Designing a nanobody against Mlr8558

The target is the Mlr8558 protein from Mesorhizobium, or possibly one domain of it. The site spans several beta strands and their adjoining loops, where charged side chains lie among aromatic and aliphatic ones.

Target sequence: MDSERLTVRSAYRRGWQVVENNHAIETFDSKVEAFNFVHARGARVRLTWDRTVIGGQTAHYDFAASFGDTGVGRIMKEQHGPSAGTWFWTCYDGGARGTVATKDEEVVGVEVAYARRVAGADLPR

The binder is a nanobody of 115 residues, with three variable loops (CDR1, CDR2 and CDR3) on a supporting framework.

Starting design: QLQLVESGGGLVQAGGSMRLSCAASRNIEFYYMGWHRQAPGKQRELVAKIEFDRPDYADSVKGRFTISRDNTKNTVYLQMNSLKVEDTAVYYCAALHLKRMTEYWGQGTQVTVSS

Computed backbone of the complex, before any changes:
């Protein structure tokens, strides 16, 4: 909830921009440097969120995060067992994960974890 | 790339049990895995899915079906208990590569529940 949310995007021939409120606040030569800036501020990176679709069918309470054309994380509402009704999140690279009470907290969790991962934080596996 | 082969289908009496298996041609640890079914004349529907050992089920099968996976055998299972005639369908194993977001499908296995 406290995490500042920044956009990282390619500026093609001008490198990689960190964007806040529709304004580029920094430009870097590489994606990793841009993500280092986001991570160093304790911010999270805005990802693209869509419902999970397989075989043309939408999975209920299941959302996938992507950065560009790459899947980077997922959030899912627990439907069974003692954790039913809570939300599970994961960032694929690095295996960061958690369970939280709300969907919004999961989005924050994935977006913080992805920024940290790209910034070169050590991967457990 | 990834190949999926279902087995374990067949004829079973209502109230009975059956376990379906889906063997994958490579490691499935980082795949979304699911079971879908298609009854005659109906749209294919999601039955159960599992990601990171976290299952989810269609309302019509909750409490009766259990999805699980064994990453050491590259296999996903669907344990079906308390079977009903309306569970009769072709059951398909499906996978979604989490990062590439590409889908893979098996050829299906017939499950027929007789009253």
């Amino acid at each position: 909830m406290d995490s500042e949310r920044l956009t990282v995007r390619s500026a093609y021939r001008r490198g990689w921009q960190v964007v806040e409120n529709n304004h580029a606040i920094e430009t870097f030569d590489s994606k990793v440097e841009a993500f280092n800036f986001v991570h160093a501020r304790g911010a999270r990176v805005r990802l693209t969120w869509d419902r999970t679709v397989i075989g043309g069918q939408t999975a209920h309470y299941d959302f996938a995060a992507s950065f560009g054309d790459t899947g980077v994380g997922r959030i899912m509402k627990e439907q069974h067992g003692p954790s039913a009704g809570t939300w599970f999140w994961t960032c694929y690279d690095g295996g960061a994960r958690g369970t939280v009470a709300t969907k919004d907290e999961e989005v924050v969790g994935v977006e913080v974890a992805y920024a940290r991962r790209v910034a070169g934080a050590d991967l457990p596996r | 790339q990834l190949q999926l082969v279902e087995s374990g289908g067949g004829l079973v009496q209502a109230g009975g049990s059956m376990r379906l298996s889906c063997a994958a041609s490579r490691n499935i640890e980082f795949y979304y895995m699911g079971w879908h079914r298609q009854a005659p004349g109906k749209q294919r529907e999601l039955v159960a899915k599992i990601e990171f050992d976290r299952p989810d089920y269609a309302d019509s099968v909750k409490g009766r079906f259990t999805i699980s996976r064994d990453n050491t055998k590259n296999t996903v299972y669907l344990q079906m208990n308390s079977l009903k005639v309306e569970d009769t369908a072709v059951y398909y194993c499906a996978a979604l590569h989490l990062k590439r977001m590409t889908e893979y499908w098996g050829q299906g296995t017939q499950v027929t529940v007789s009253s």

Residues are numbered sequentially along each chain, not by an antibody convention. Every structure and outcome here is a model's prediction, and none has been measured experimentally. Each mutant is made from and compared with the working design, the best sequence so far, which is initially the starting design.

Problem 1. Does L98F, in the binder's CDR3, weaken the interaction with the target?

Solution. Yes, the predicted interaction is far weaker. L98 rests against target Y92, but with phenylalanine there the binder cannot be placed reliably. Both side chains are hydrophobic, so hydrophobicity alone seems insufficient at this position. The working design keeps L98.

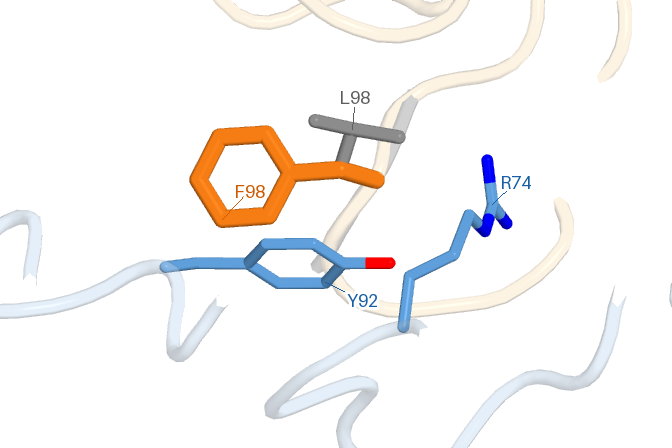
L98F laid onto the working design's pose, with the old side chain in gray, the new one in orange and target R74 and Y92 in blue. In every panel, a dashed line is a polar contact in that particular model; a bond that most other predictions lack is treated as absent in the text.

Problem 2. Does L98V improve complementarity at the interface?

Solution. No, predicted binding worsens greatly, and no dependable complex emerges. Valine is one carbon shorter than leucine and branches next to the backbone, so it may fall short of target Y92 or alter the shape of CDR3. The mutation is dropped.

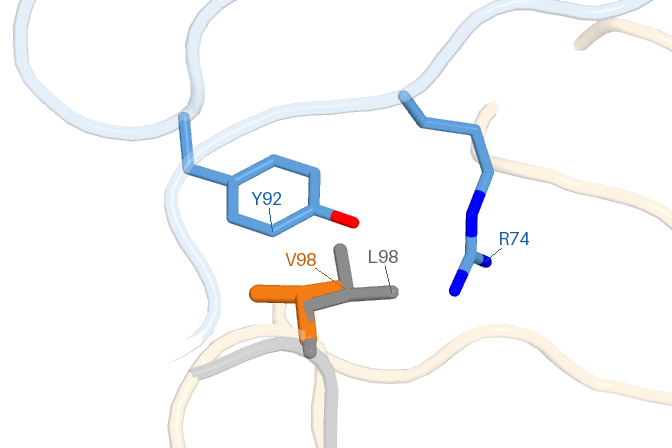
L98V overlaid on the working design's pose, beside target R74 and Y92.

Problem 3. Is binding impaired by L98A?

Solution. Yes, it is predicted to be severely impaired. Alanine leaves only a methyl group where leucine meets the ring of target Y92, and the mutant's placement becomes uncertain. The loss of that nonpolar packing is a likely cause, and L98 stays.

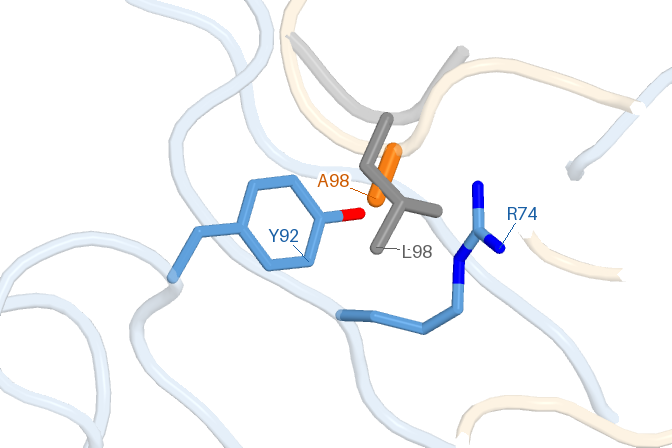
L98A overlaid on the working design's pose, with target R74 and Y92.

Problem 4. Would L98I strengthen how the binder grips the target?

Solution. No, the modelled grip is much weaker, with no trustworthy binding arrangement. Isoleucine has the same atoms as leucine and differs in where it branches. This suggests that shape matters beyond size, either for meeting target Y92 or for supporting the loop. Leucine is retained.

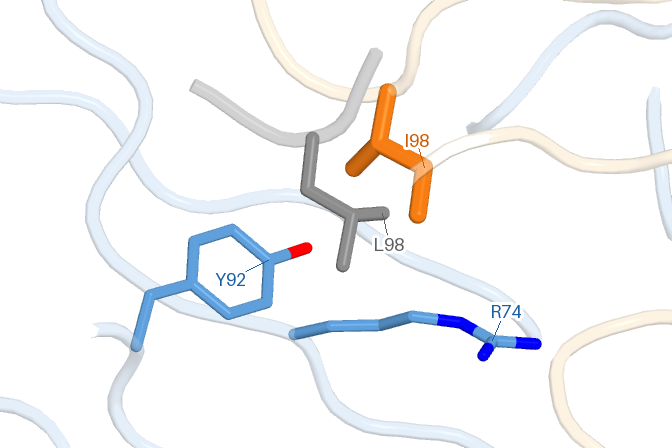
L98I beside target R74 and Y92.

Problem 5. What's the binding outcome of F52Y, in CDR2?

Solution. A reduction in predicted binding. Binder F52 lies against target T90 and Y92. Tyrosine keeps the ring but adds a hydroxyl, which may be hard to accommodate there without room or a hydrogen-bond partner. The mutant's position is too uncertain to check this, and F52 stays.

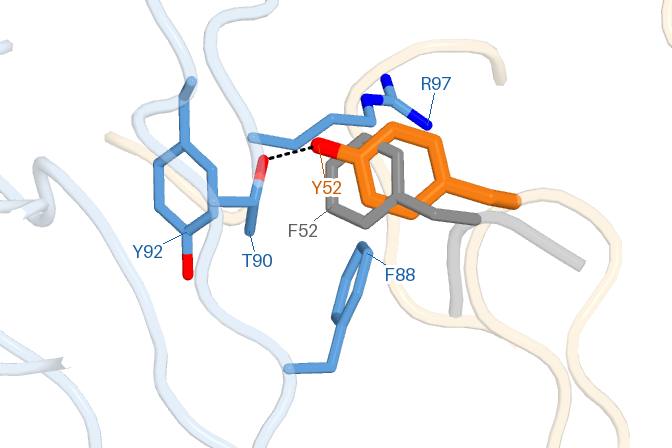
F52Y among target F88, T90, Y92 and R97.

Problem 6. Does D56N, in CDR2, strengthen how the binder holds onto the target?

Solution. No, computed binding gets far weaker. Binder D56 touches target Q79, whereas the mutant has no clear placement. Asparagine is similar in size but neutral, so the negative charge may matter, although the contact with an uncharged glutamine does not explain so large a loss. The working design keeps D56.

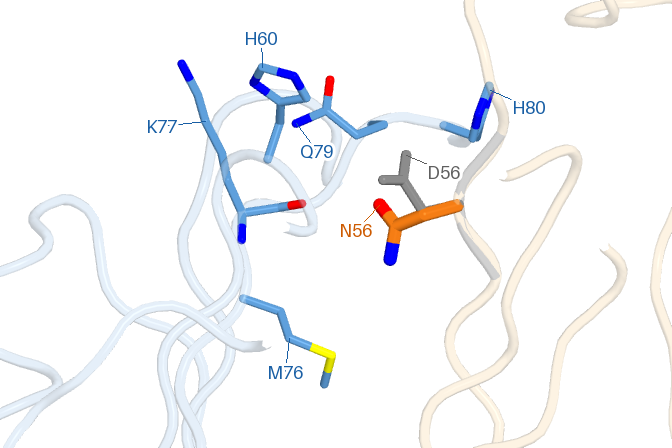
D56N overlaid on the working design's pose, near target K77, Q79 and H80.

Problem 7. Does Y32D, in CDR1, weaken the interaction between the binder and the target?

Solution. Yes, it sharply weakens the predicted interaction. Binder Y32 leans on target I54, and the mutant yields no reliable complex. Aspartate replaces a broad ring with a short, charged group, probably a poor partner for isoleucine. The mutation is set aside.

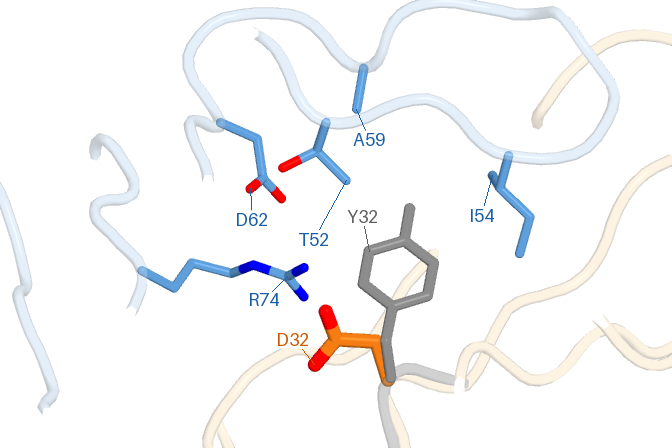
Y32D overlaid on the working design's pose, near target I54, D62 and R74.

Problem 8. Does R54A, in CDR2, improve complementarity with the target?

Solution. No, modelled binding becomes much worse. Binder R54 forms a salt bridge with target E78 and lies against target F88. Alanine has neither the charge nor the reach for these roles, and the binder's placement becomes doubtful. Both losses plausibly contribute, though this mutant cannot separate them. R54 stays.

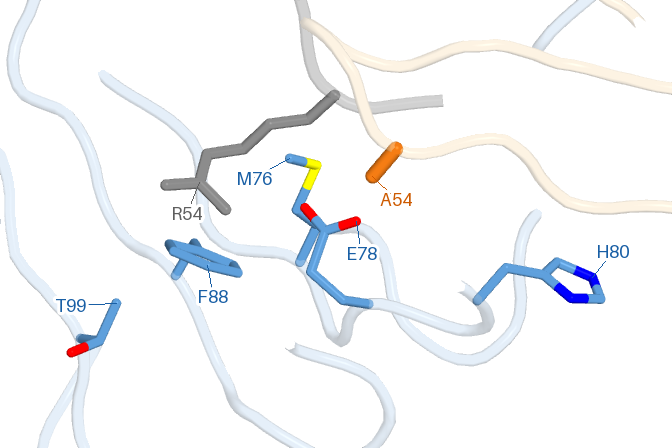
R54A with target M76, E78, H80 and F88.

Problem 9. Is binding impaired by Y32F?

Solution. Yes, heavily so in the prediction, which settles on no convincing arrangement. Phenylalanine retains the ring and lacks only the hydroxyl, so the packing of Y32 against target I54 does not readily explain the result. The hydroxyl may have a polar role that this contact does not reveal. Y32 is kept.

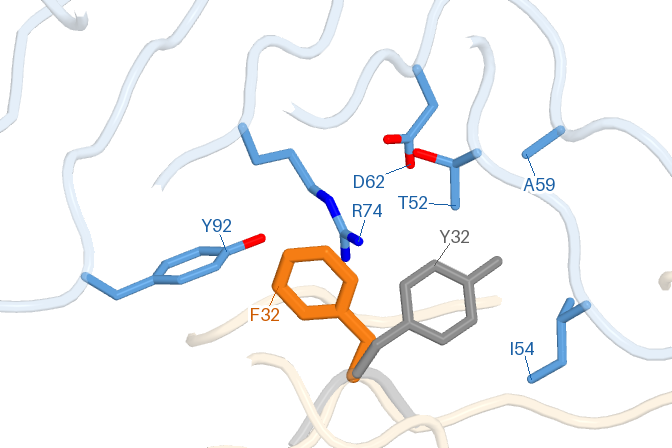
Y32F overlaid on the working design's pose, with target I54, D62, R74 and Y92.

Problem 10. Would E103T, in CDR3, strengthen the binder's grip?

Solution. No, the grip is expected to weaken greatly. Binder E103 lies along target I54 and hydrogen-bonds to the backbone of target G55, while the mutant cannot be positioned with confidence. Threonine can also hydrogen-bond, but it is probably too short to reach this target loop in the same way. E103 remains.

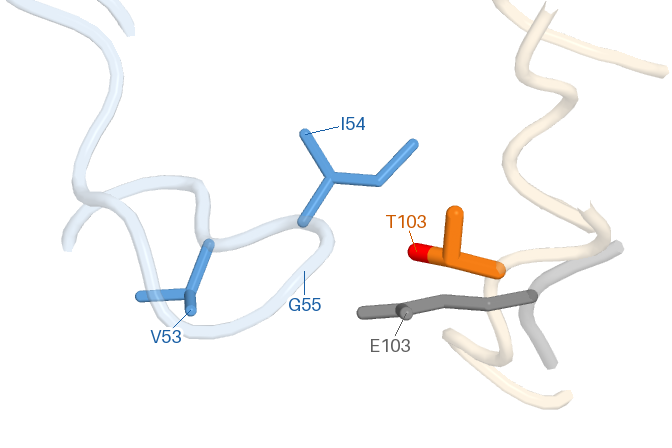
E103T overlaid on the working design's pose, beside target V53, I54 and G55.

Problem 11. What's the binding outcome of Y57F, in CDR2?

Solution. No meaningful shift in predicted binding. Binder Y57 packs against target H80, whereas F57 only grazes it. Apparently neither the hydroxyl nor close packing at this spot contributes much. With nothing gained, the working design keeps Y57.

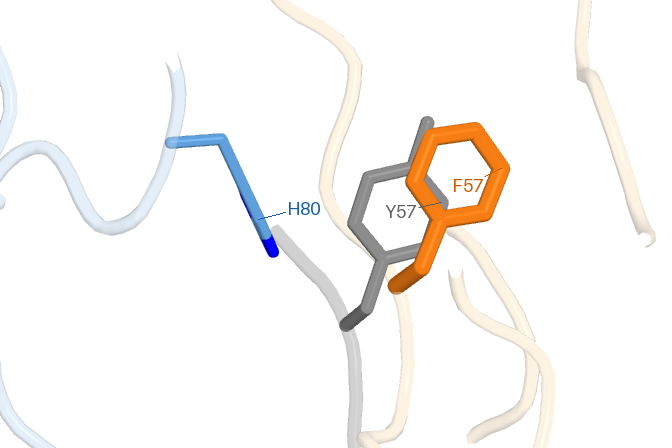
Y57F beside target H80.

Problem 12. Does F52D strengthen the binder's hold on the target?

Solution. No, predicted binding gets much weaker, and the complex is poorly defined. Aspartate removes the ring that meets target T90 and Y92 and brings a charge that is costly to bury. Together with the milder loss from F52Y, this suggests a preference for a nonpolar ring. F52 stays.

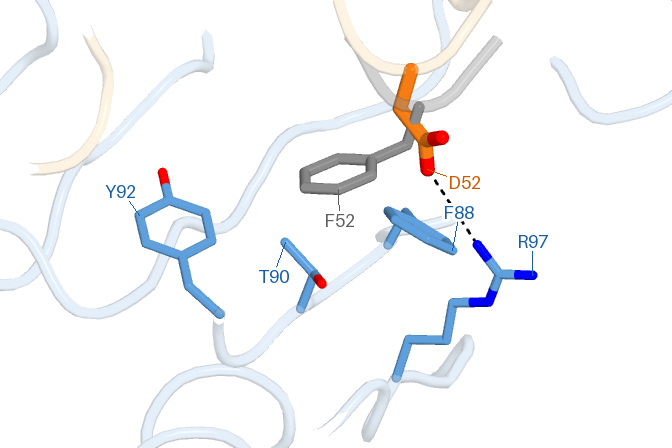
F52D among target F88, T90, Y92 and R97.

Problem 13. Does K99H, in CDR3, weaken the interaction with the target?

Solution. Yes, the computed interaction weakens by a wide margin. Binder K99 touches target T70, forms a salt bridge with target D93 and shares a backbone-to-backbone hydrogen bond with target G71. The mutant has no dependable placement. Histidine could in principle keep the backbone bond, but being shorter and mostly uncharged, it probably forfeits the salt bridge. K99 is retained.

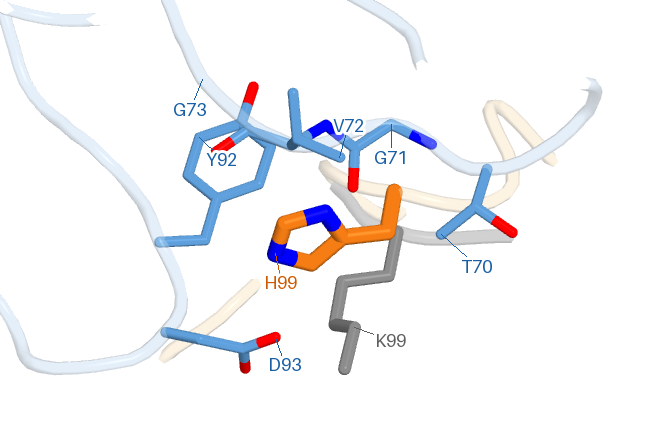
K99H overlaid on the working design's pose, near target T70, G71, Y92 and D93.

Problem 14. Does Y32Q improve complementarity at the interface?

Solution. No, predicted binding worsens severely, leaving the binder's position unresolved. Glutamine offers hydrogen bonding but no ring to set against target I54. Read alongside Y32F, this suggests that neither a polar group nor a ring suffices alone. The mutation is dropped.

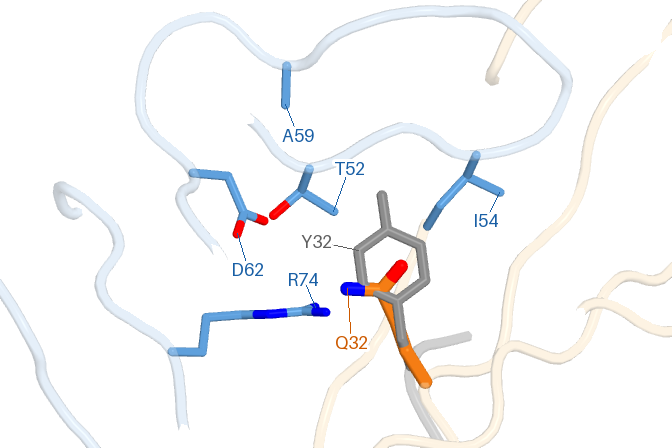
Y32Q near target I54, D62 and R74.

Problem 15. Is binding impaired by Y32V?

Solution. Yes, modelled binding is greatly impaired, with no credible docked arrangement. Valine is chemically compatible with target I54, but it lacks the length, flat face and polar tip of tyrosine. The position seems to need that combination, and Y32 stays.

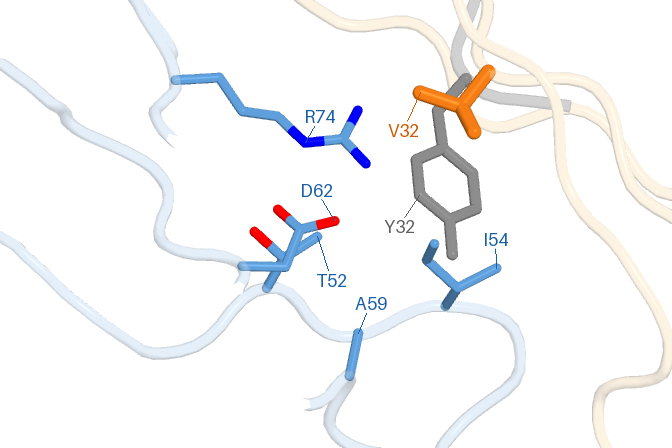
Y32V near target I54, D62 and R74.

Problem 16. Would L98H strengthen how the binder grips the target?

Solution. No, the predicted grip is far weaker. Histidine puts a polar ring where leucine presents a branched hydrocarbon to target Y92. Shape and polarity could both be responsible, but the mutant complex is too uncertain to tell. The working design is still the starting sequence.

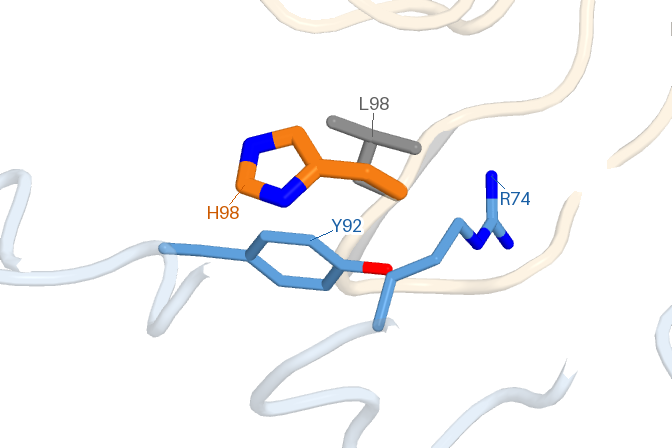
L98H overlaid on the working design's pose, beside target R74 and Y92.

Problem 17. What's the binding outcome of M101F, in CDR3?

Solution. An improvement in predicted binding. Binder M101 touches target G71, and F101 keeps that contact while extending over target A64 and S66. These small strand residues plausibly leave a shallow surface that a flat ring covers better than a thin, flexible methionine. Elsewhere, binder F30 comes to rest against target Y92, which may also help. M101F joins the working design.

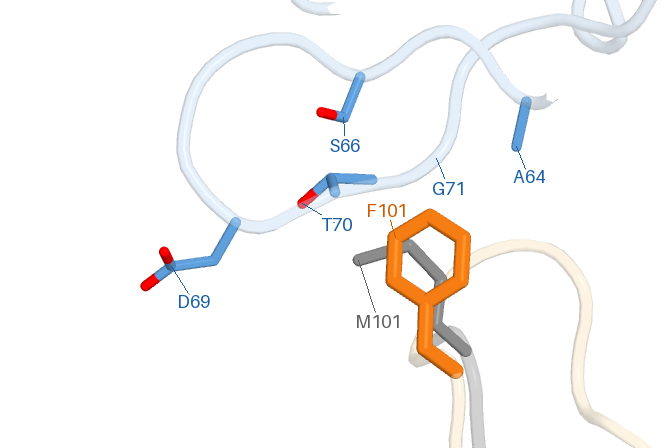
M101F with target A64, S66 and G71.

Problem 18. Does E51L, in CDR2, strengthen how the binder holds onto the target?

Solution. Yes, predicted binding is stronger than with M101F alone. Binder E51 packs against target R74 and M76 and forms a salt bridge with R74, but it also sits near the negative charge of target D62. L51 keeps only the contact with M76. Relief of that repulsion, along with a nonpolar partner for the methionine, seems to outweigh the lost salt bridge.

Other contacts shift too. Binder Y32 leaves target I54, settles against target D62 and R74, and hydrogen-bonds to D62, while binder F30 and F52 lose touch with target Y92. Some of the gain may therefore come from this rearrangement. The working design now carries E51L and M101F.

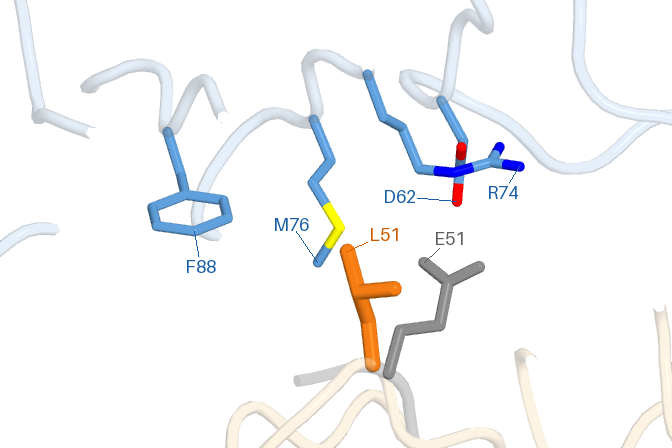
E51L among target D62, R74, M76 and F88.

Problem 19. Does L98Y weaken the interaction between the binder and the target?

Solution. Yes, the predicted interaction is weaker. Y98 rests against target Y92 as leucine does, so the contacts do not explain the loss, though the ring may simply fit less well. The drop is smaller than for the other mutations at this position, but this mutant also carries E51L and M101F, so tyrosine is not necessarily the better substitute. L98 is kept.

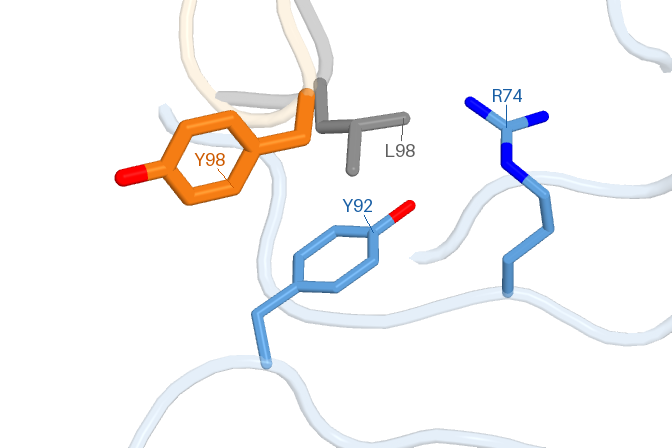
L98Y beside target R74 and Y92.

The best design overall is the starting nanobody with E51L and M101F. Its predicted binding is far better than that of the start, and its interface is modelled with moderate confidence.

Final design: QLQLVESGGGLVQAGGSMRLSCAASRNIEFYYMGWHRQAPGKQRELVAKILFDRPDYADSVKGRFTISRDNTKNTVYLQMNSLKVEDTAVYYCAALHLKRFTEYWGQGTQVTVSS

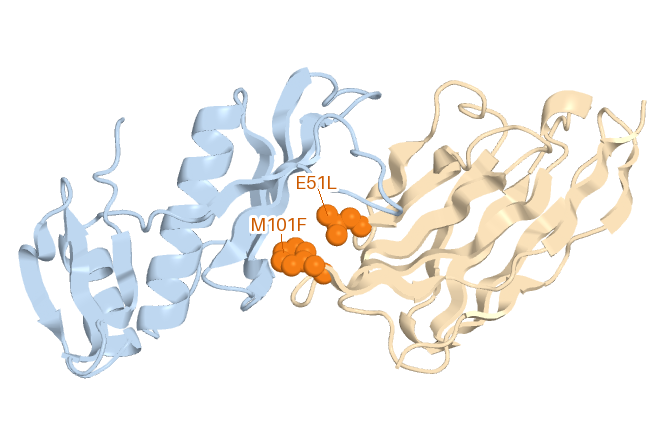
The whole final complex, with the target in pale blue, the binder in pale orange and the side chains introduced by E51L and M101F as orange spheres.

Against this target, the predictions favor nonpolar side chains suited to the strand surface. At binder position 101 that means a phenylalanine ring over target A64, S66 and G71. At position 51 it means leucine against target M76, in preference to a glutamate that pairs with target R74 but sits close to target D62. A salt bridge is best judged together with the other charges around it.

They also favor keeping long, charged side chains where the target offers a partner: binder R54 at target E78 and F88, binder K99 at target D93, and binder E103 at target I54 and the backbone of G55. Binder D56 is preferred to asparagine, for reasons the contacts leave unclear. The final model also shows a salt bridge from binder K49 to target D62 and contacts from binder framework residues H36, R44, K62 and W105, but no mutant tests their importance.

Elsewhere the predictions favor particular shapes: tyrosine at binder position 32, with its ring and hydroxyl by target D62 and R74, phenylalanine at 52 against target T90, and leucine at 98 against target Y92. They argue against shortening these side chains, placing aspartate at 32 or 52, or assuming that a conservative swap is safe, since Y32F, F52Y and L98I all reduce predicted binding. Of the conservative swaps at binder tyrosines, only Y57F, beside target H80, leaves predicted binding about where it was.